Mutating a nanobody against CbiX

The target is the cobalamin biosynthesis protein CbiX from Myxococcia.

Target sequence, possibly a single domain: MDNTALIVVDHGSRREASNAMLECLTGLVAKLSETRYHYVTYAHMELAPPTIDEAVQLCVEQGATKIVLALFFLGPGRHAREDIPRMAKEASEKYGVEVLVTAPLGTDERIARLLLQRAEEVLGGDGGDFIVC

Starting nanobody sequence: QVQLVESGGGSAQPGGSLRLSCAVSGSISRIHTLGWFRQAPGKQRELVARIQVTFDVINYADSVKGRFTISRDNGWNTVYLQSNSLKPEDSAVYYCNVYVRLAGTGDVELYWGQGTQVTVSS

The two are predicted to dock like this:
């Protein structure tokens, strides 16, 4: 039986508020995933802990035998195409665990619908509140 | 610099109960995850119960679900494992495990306790 962990990954930021947003999003992912993953956590590619290396180590110590890096990146820039796959390969070799990388979010109907929802909110005068946990 | 103090292990009859405690202290700015793992002789270490504090998510191993309850004491950084309806198969060394952000450096670190023996007679 595979114990698969999920790591939500963004670029990382020197701004704590941006890093806190990833943590909050990861909490939503963890709740929505119910029992499908052995462990759900997050990592920043750079600029703030935990790093991808640290998060992979954590997942392995939590009992994971397979890890998925779920990219919170919009498009297929250099980080999504090159840097994160390289980091995943390095961590996989270092910790002896399979590390898979998703595509970035890209173009998806759910993202398009969210953009329309945000537009409707601001047109209705209610676009100033961010949902932060 | 982080210290874990485990207590509450010991011997029990089948059907009995034990309450394990793990007090976490040190220069910690945030506690992310608290948990209990166990390892029986000849077996791999396995998850028993975990609280992801930052997400308010609790997980239990299938083998203990409905019998064990993990909890924490707000403000005192203590995690508990209430272990009810104990079975001989629950005999193992139980380890406290914490994932924290350190004060000062901001580094994230994972710590393990020394372990406490739980023995359920057969």
């Amino acid at each position: 039986m595979d114990n698969t962990a999920l790591i939500v990954v963004d670029h990382g930021s020197r701004r704590e508020a941006s890093n806190a947003m990833l943590e909050c999003l990861t909490g939503l992912v963890a709740k929505l995933s119910e029992t499908r993953y052995h462990y759900v956590t997050y990592a920043h590619m750079e600029l703030a802990p935990p790093t991808i290396d640290e998060a992979v180590q954590l997942c392995v110590e939590q009992g994971a035998t397979k890890i998925v890096l779920a990219l919170f990146f919009l498009g297929p820039g250099r980080h999504a195409r090159e840097d994160i796959p390289r980091m995943a390969k390095e961590a996989s070799e270092k910790y002896g665990v399979e590390v898979l990388v998703t595509a970035p979010l890209g173009t998806d109907e759910r993202i398009a619908r969210l953009l329309l929802q945000r537009a409707e909110e601001v047109l209705g005068g209610d676009g100033g509140d961010f949902i932060v946990c | 610099q982080v210290q874990l103090v485990e207590s509450g292990g010991g011997s029990a009859q089948p059907g009995g109960s034990l309450r394990l405690s793990c007090a976490v202290s040190g220069s910690i700015s945030r506690i992310h995850t608290l948990g209990w793992f166990r390892q029986a002789p000849g077996k791999q270490r396995e998850l028993v119960a975990r609280i992801q504090v930052t997400f308010d998510v609790i997980n239990y191993a299938d083998s203990v679900k409905g019998r064990f309850t993990i909890s924490r004491d707000n403000g005192w950084n203590t995690v508990y494992l209430q272990s009810n309806s104990l079975k001989p198969e629950d005999s193992a060394v139980y380890y406290c495990n914490v994932y924290v952000r350190l004060a000062g450096t901001g580094d994230v670190e994972l710590y393990w306790g020394q372990g406490t023996q739980v023995t359920v007679s057969s």

All structures and effects on binding described here are computed predictions, not measurements.

Problem: What does Asp56→Gln, in the nanobody's CDR2 loop, do?

Solution: Predicted affinity falls sharply. Asp56 only grazes the target's Lys31, yet with glutamine the nanobody cannot be placed reliably. So faint a contact does not explain the loss. The starting design remains the template, the best design so far and the base for each new variant.

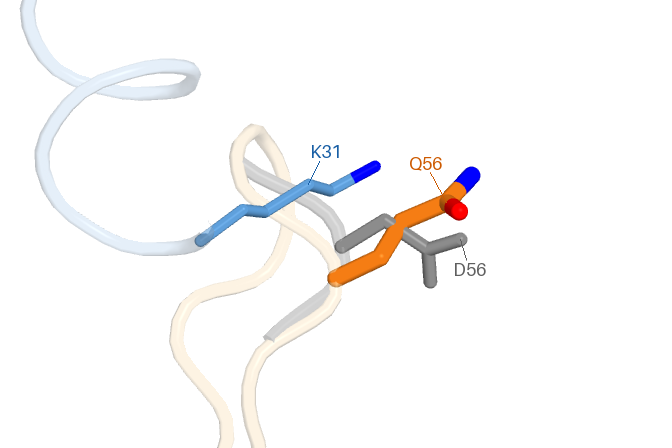
Asp56→Gln near Lys31, with the old side chain in gray, the new one in orange and the target in blue. In every panel, a dashed line is a polar contact in that particular model; some don't hold up in repeat predictions, and the text doesn't count them.

Problem: How does Tyr99→Ile + Glu109→Lys, both in CDR3, fare?

Solution: This variant ranks far better and becomes the template. Tyr99 rests against the target's Leu58, while isoleucine reaches both Leu58 and Gln62. Glu109 has no stable partner, and lysine just brushes Leu58. The binder's Val108 loses its packing against target Pro49. A positive charge may suit a surface bearing Glu54 and Glu61, but neither mutation can be credited alone.

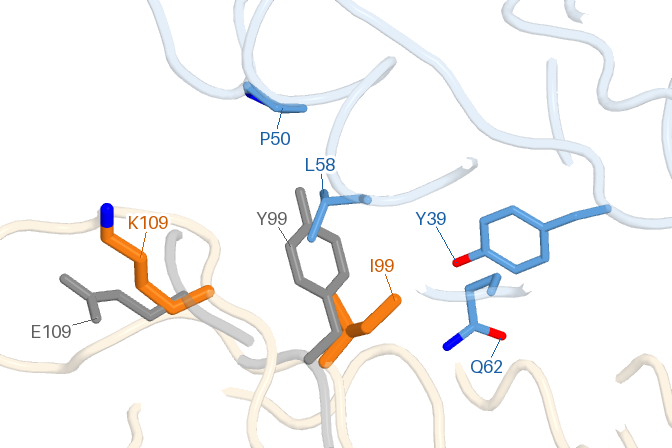
Tyr99→Ile + Glu109→Lys, with target residues Tyr39, Pro50, Leu58 and Gln62.

Problem: What follows from the charge reversal Asp107→Arg in CDR3?

Solution: The calculation disfavors it, and the template stands. Aspartate lightly touches the target's Pro49, whereas arginine forms a salt bridge with target Glu54. That looks attractive, so the contacts do not account for the result. In general, an exposed salt bridge may not repay the cost of immobilizing a long side chain.

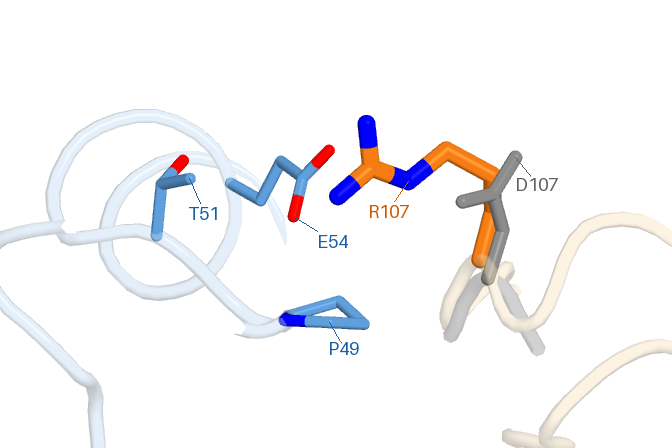
Asp107→Arg beside the target's Pro49, Thr51 and Glu54.

Problem: What happens with Thr33→Gln + Ile99→Tyr, in CDR1 and CDR3?

Solution: Predicted affinity rises, and both mutations enter the template. Thr33 hydrogen-bonds to the target's Tyr39. The longer glutamine keeps that bond, lies against Tyr39 and also bonds to target Gln62. The restored Tyr99 packs only against target Leu58. Elsewhere in the binder, Asn97 loses its bond to Gln62, and Leu47 leaves target His38. Glutamine's reach is a plausible source of the gain, though it is not tested alone.

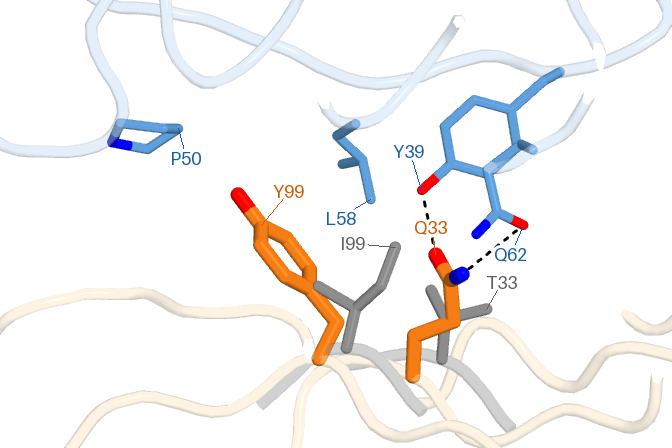
Thr33→Gln + Ile99→Tyr, with the target's Tyr39, Pro50, Leu58 and Gln62.

Problem: How does the design respond to His32→Leu in CDR1?

Solution: It ranks about the same, so the template keeps histidine. His32 skims the target's Glu23 and Tyr42, and leucine makes no lasting contact. Those light touches apparently contribute little.

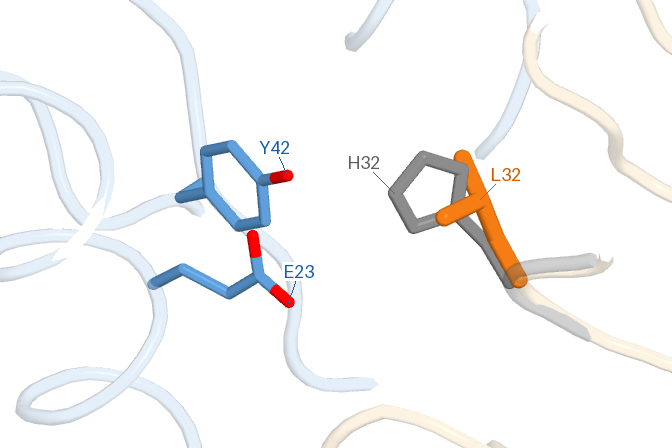
His32→Leu near target residues Glu23 and Tyr42.

Problem: What about Asp56→Glu + Asn97→Ser, in CDR2 and CDR3?

Solution: Predicted affinity holds roughly level, and neither mutation is kept. Glu56 grazes the target's Lys31 as aspartate does, while the shorter Ser97 gives up a faint contact with target Gln62. The binder's His32 and Thr54 gain hydrogen bonds to target Glu23, and its Phe55 slips off target Thr41. Since glutamate is tolerated at position 56 and glutamine is not, the negative charge may matter there.

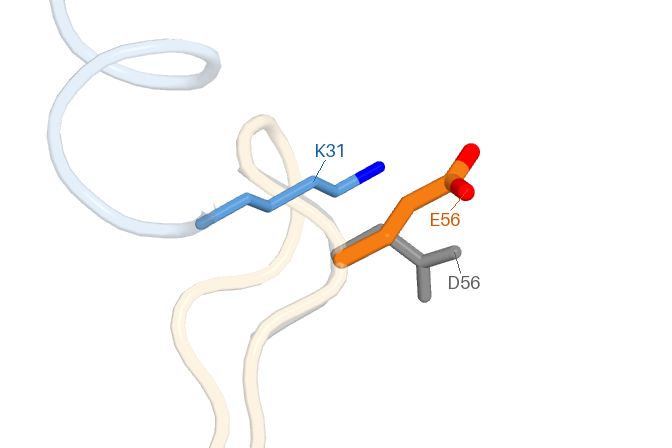
Asp56→Glu beside the target's Lys31.

Problem: Where does Phe55→Arg + Gly106→Ala, in CDR2 and CDR3, rank?

Solution: It is far inferior by the score and is dropped. In the template, Phe55 lies across the target's helical residues Glu23, Thr26 and Gly27 and strand residues Thr41 and Tyr42, while Gly106 hardly meets target Pro49. The variant has no dependable binding geometry, and this pair alone cannot show which mutation is responsible.

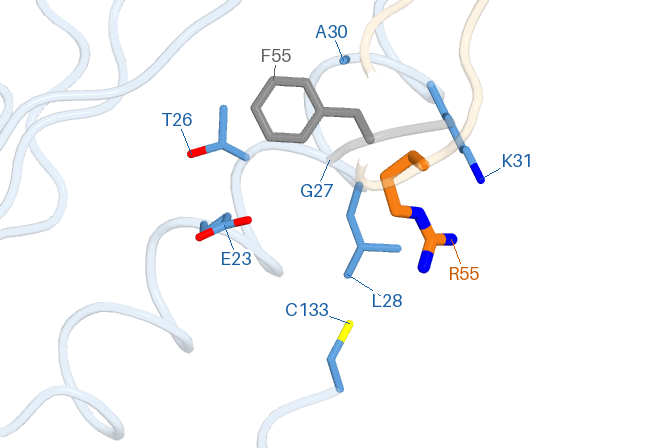
Phe55→Arg, with the variant laid onto the earlier design's pose, near target residues including Glu23, Thr26 and Gly27.

Problem: What does Phe55→Arg do by itself?

Solution: It also underperforms badly in silico, again without a reliable placement, so Phe55 stays. The previous loss therefore needs no help from Ala106. Having no side chain, the target's Gly27 probably leaves a shallow space on the helix that suits a flat ring better than a flexible, charged chain.

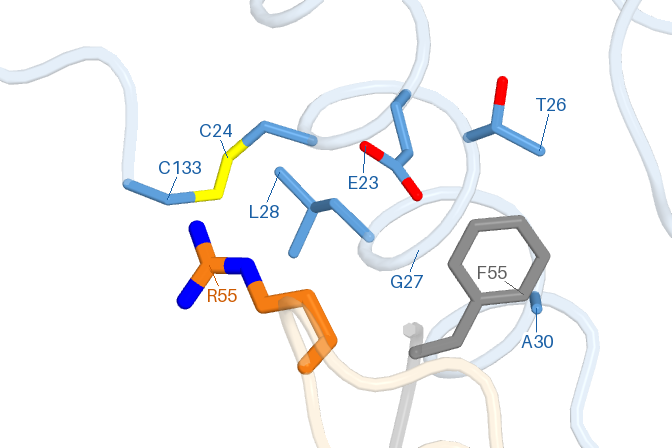
Phe55→Arg among target residues including Glu23, Thr26, Gly27 and Ala30.

Problem: What is the effect of Leu110→Glu in CDR3?

Solution: Predicted affinity falls steeply, leaving the template unchanged. Leucine nestles against Leu58 and Glu61 on a target helix, and with glutamate the complex becomes uncertain. The likely reason is that the mutation removes a hydrophobic contact and puts a negative charge beside Glu61.

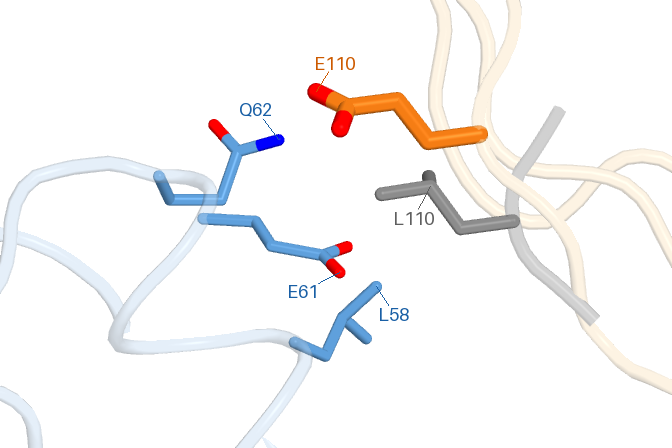
Leu110→Glu with the target's Leu58, Glu61 and Gln62.

Problem: How does the CDR2 pair Val53→Ser + Phe55→Leu compare with the template?

Solution: It ranks far worse and is set aside. Val53 has no persistent target contact, whereas Phe55 spans the target's helix and strand, and the variant finds no convincing fit. Leucine is hydrophobic but may lack the breadth of the ring. Serine could also disturb the loop, so the cause stays open.

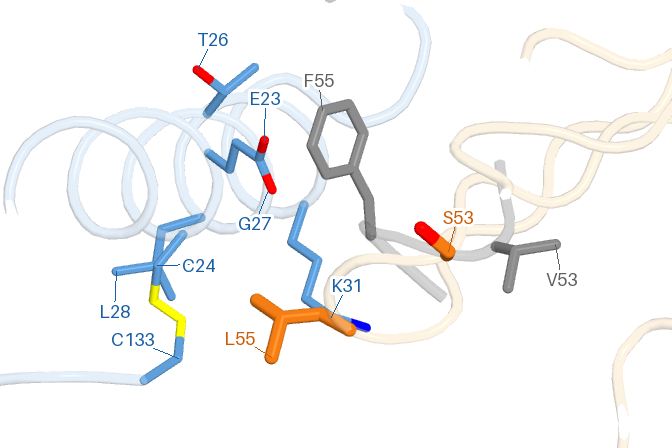
Val53→Ser + Phe55→Leu, with target residues including Glu23, Thr26, Gly27 and Lys31.

Problem: What comes of Gln52→Met + Thr54→Lys, also in CDR2?

Solution: The pair is strongly disfavored by the calculation and is not kept. Gln52 leans on the target's Tyr39 and hydrogen-bonds to the backbone of Val40, while Thr54 sits against target Glu23. No trustworthy arrangement emerges for the variant. Methionine cannot reproduce the amide's hydrogen bonding, which may be costly, but the bulkier lysine could contribute too.

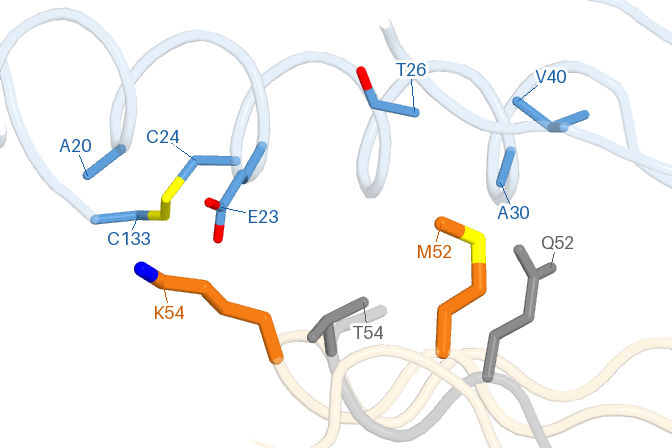
Gln52→Met + Thr54→Lys near target residues including Glu23, Thr26 and Val40.

Problem: How does Asn97→Phe + Val108→Phe, both in CDR3, turn out?

Solution: By the score it is far inferior, and the template stays. Two marginal contacts become real packing, Phe97 against the target's Gln62 and Phe108 against its Pro49 and Pro50. The binder's His32 and Thr54 also gain hydrogen bonds to target Glu23. However, the bonds from binder Gln33 to Gln62 and from binder Trp112 to target Glu61 disappear. One or both rings may be disrupting that polar network.

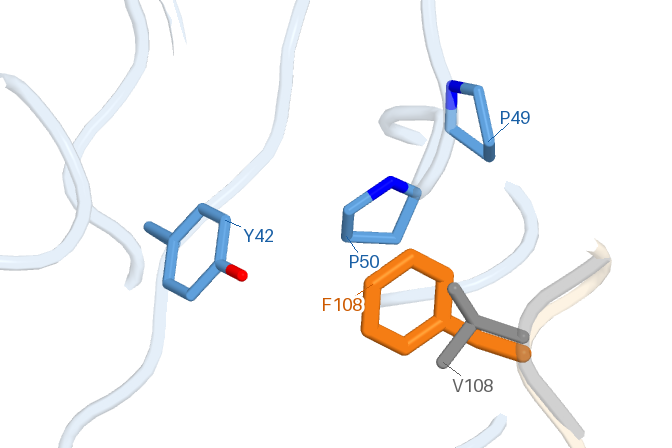
Val108→Phe with the target's Tyr42, Pro49 and Pro50.

Problem: What does the calculation make of Arg50→Tyr + Phe55→Asn in CDR2?

Solution: Predicted affinity falls a long way, and the variant is discarded. Arg50 hydrogen-bonds to the target's His38 backbone and Gln62 and lies along its Tyr39, while Phe55 covers the patch around target Gly27. With both replaced, the nanobody's position is unresolved. Two well-connected side chains go at once, and either loss could matter.

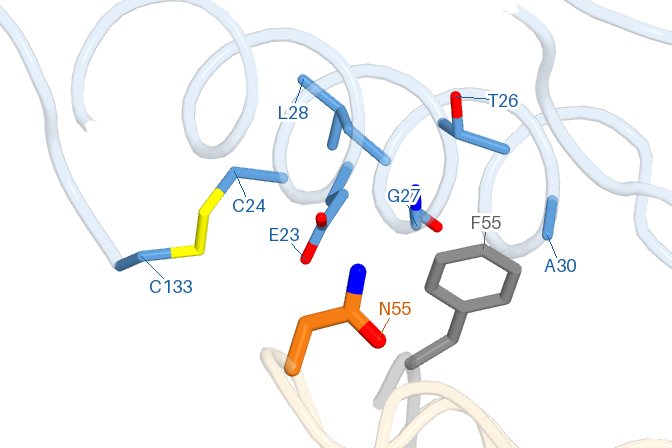
Phe55→Asn near target residues including Glu23, Thr26 and Gly27.

Problem: What happens with Gln33→Asn + Leu110→Val, which shortens side chains in CDR1 and CDR3?

Solution: The variant underperforms in silico and is not adopted. Asn33 keeps both the bond and the packing with target Tyr39 but misses Gln62. Val110 still meets target Glu61 but loses Leu58. The binder's Asn97 picks up a bond to Gln62, while its Trp112 loses the bond to Glu61 and its Phe55 leaves target Thr41. Reach seems to matter at one or both positions.

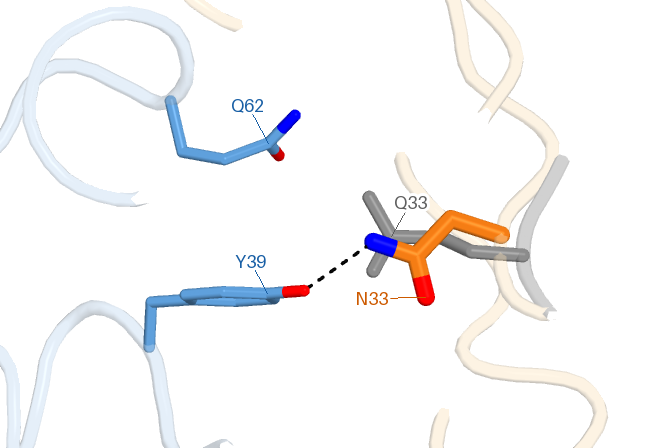
Gln33→Asn with target residues Tyr39 and Gln62.

Problem: How does Thr54→Phe + Phe55→Tyr, in CDR2, perform?

Solution: It ranks worse, so the template holds. Phe54 keeps threonine's contact with target Glu23 and adds Cys24 and Cys133. Tyr55 stays on target Gly27 but trades Glu23, Thr26, Thr41 and Tyr42 for Leu28 and Lys31. The binder's His32 gains contacts with Glu23 and Tyr42, while its Trp112 loses the bond to target Glu61. The added bulk may push the ring at position 55 out of its preferred seat.

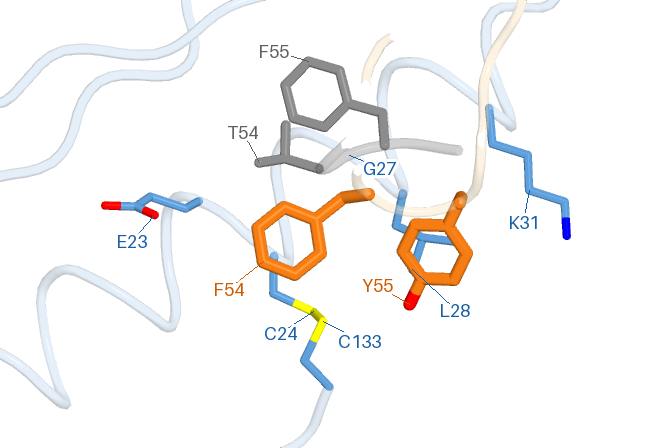
Thr54→Phe + Phe55→Tyr, with the old binder laid onto the new pose, beside the target's Glu23, Cys24, Gly27, Leu28, Lys31 and Cys133.

Problem: What does Thr54→Gly do in the same loop?

Solution: Predicted affinity is essentially unchanged, and the template retains threonine. Glycine gives up the packing against target Glu23, and the neighboring Phe55 loses touch with target Thr41. Both contacts appear dispensable.

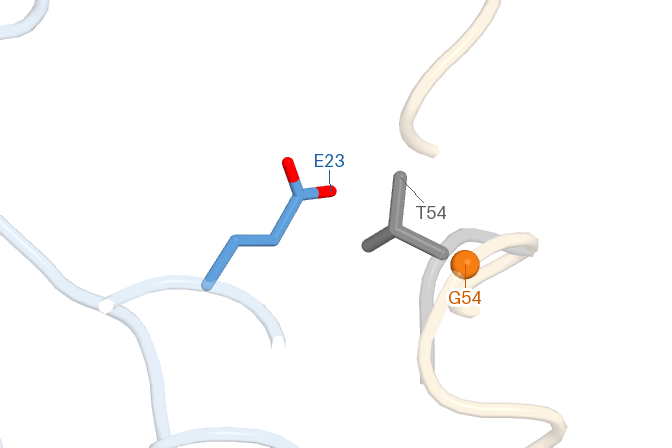
Thr54→Gly next to the target's Glu23.

Problem: What is the result of Arg50→Pro in CDR2?

Solution: The calculation disfavors it heavily, so Arg50 remains. Proline makes none of arginine's contacts with the target's His38, Tyr39 and Gln62, and the nanobody shifts. Its Gln52 stops packing against Tyr39, and its Phe55 exchanges target Glu23 and Thr26 for Leu28. New contacts from binder His32 to target Tyr42 and binder Leu47 to His38 do not compensate. Arginine probably anchors the orientation, although proline may also distort the backbone.

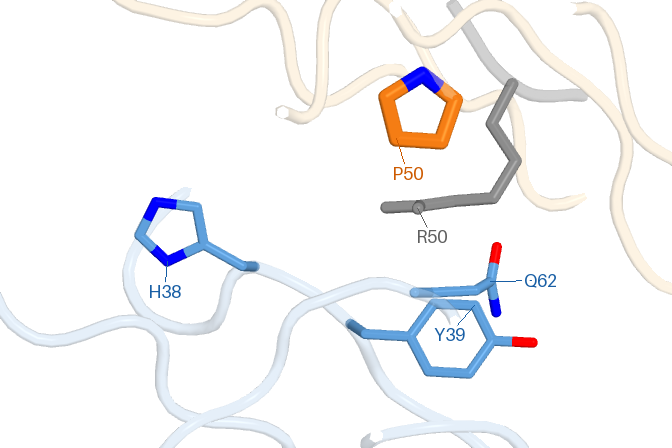
Arg50→Pro with target residues His38, Tyr39 and Gln62.

Problem: How does Val108→Phe, in CDR3, fare on its own?

Solution: It outperforms the template in silico and replaces it. Valine scarcely reaches the target's Pro49, while phenylalanine covers Pro49 and Pro50, probably benefiting from the way aromatic faces stack against proline rings. The binder's Asn97 regains its bond to target Gln62, and its Phe55 releases target Thr41. This points to Phe97, alone or combined with Phe108, as the cause of the earlier pair's loss.

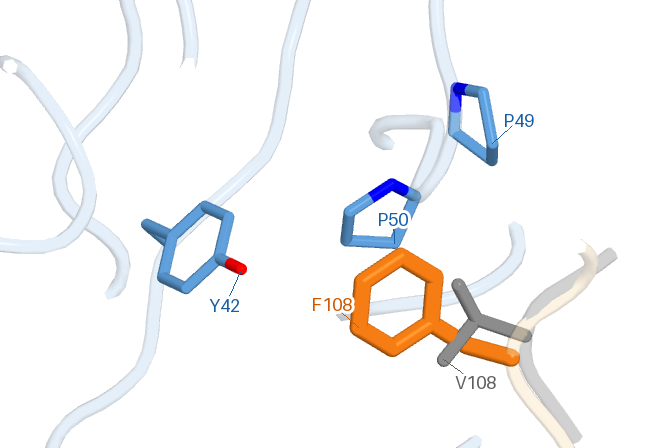
Val108→Phe beside target residues Tyr42, Pro49 and Pro50.

This variant is the best design overall. It carries Thr33→Gln + Val108→Phe + Glu109→Lys and ranks far better than the starting nanobody. Its interface is predicted with confidence and includes a salt bridge, absent at the start, between the binder's Arg101 and the target's Glu16.

Final nanobody sequence: QVQLVESGGGSAQPGGSLRLSCAVSGSISRIHQLGWFRQAPGKQRELVARIQVTFDVINYADSVKGRFTISRDNGWNTVYLQSNSLKPEDSAVYYCNVYVRLAGTGDFKLYWGQGTQVTVSS

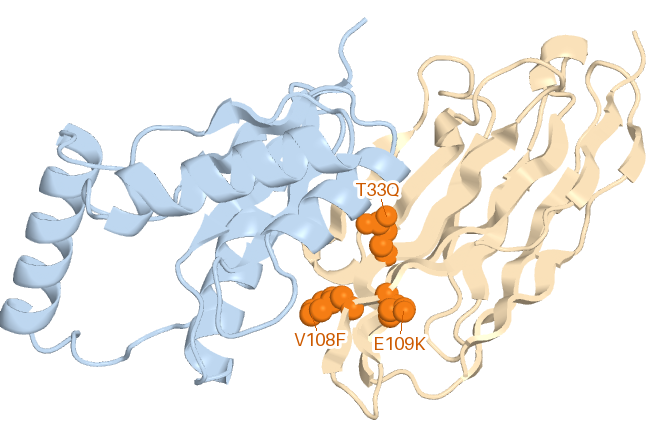
The final complex, with the target in pale blue, the binder in pale orange and side chains that differ from the start as orange spheres.

So what does CbiX want from this nanobody? In CDR2, the predictions favor a phenylalanine at position 55, lying over the target's Glu23, Thr26, Gly27 and Tyr42, and an arginine at 50, linking the target's His38 backbone, Tyr39 and Gln62. They also favor an acidic residue at 56, despite its slight contact. Glutamines at binder positions 33 and 52 supply hydrogen bonds around target Tyr39, though the evidence for each comes from paired mutations.

In CDR3, the predictions favor an aromatic ring at 108 against the target's two prolines and a leucine at 110 against its Leu58 and Glu61. Lys109 belongs to a favored pair, but its own contribution is untested. A small polar residue at 97 seems to leave room for the binder's Gln33 and framework Trp112 to bond with target Gln62 and Glu61. Elsewhere, binder positions 32 and 54 accept leucine and glycine, respectively, with little change.

The calculations argue against replacing the binder's Phe55 or Arg50, and against glutamine at 56, arginine at 107, glutamate at 110 and probably a bulky ring at 97. Several disfavored variants gain contacts, so new contacts alone are a poor guide. The predictions lean toward side chains that reach a little more of the target while leaving the central ring and the surrounding hydrogen bonds largely in place.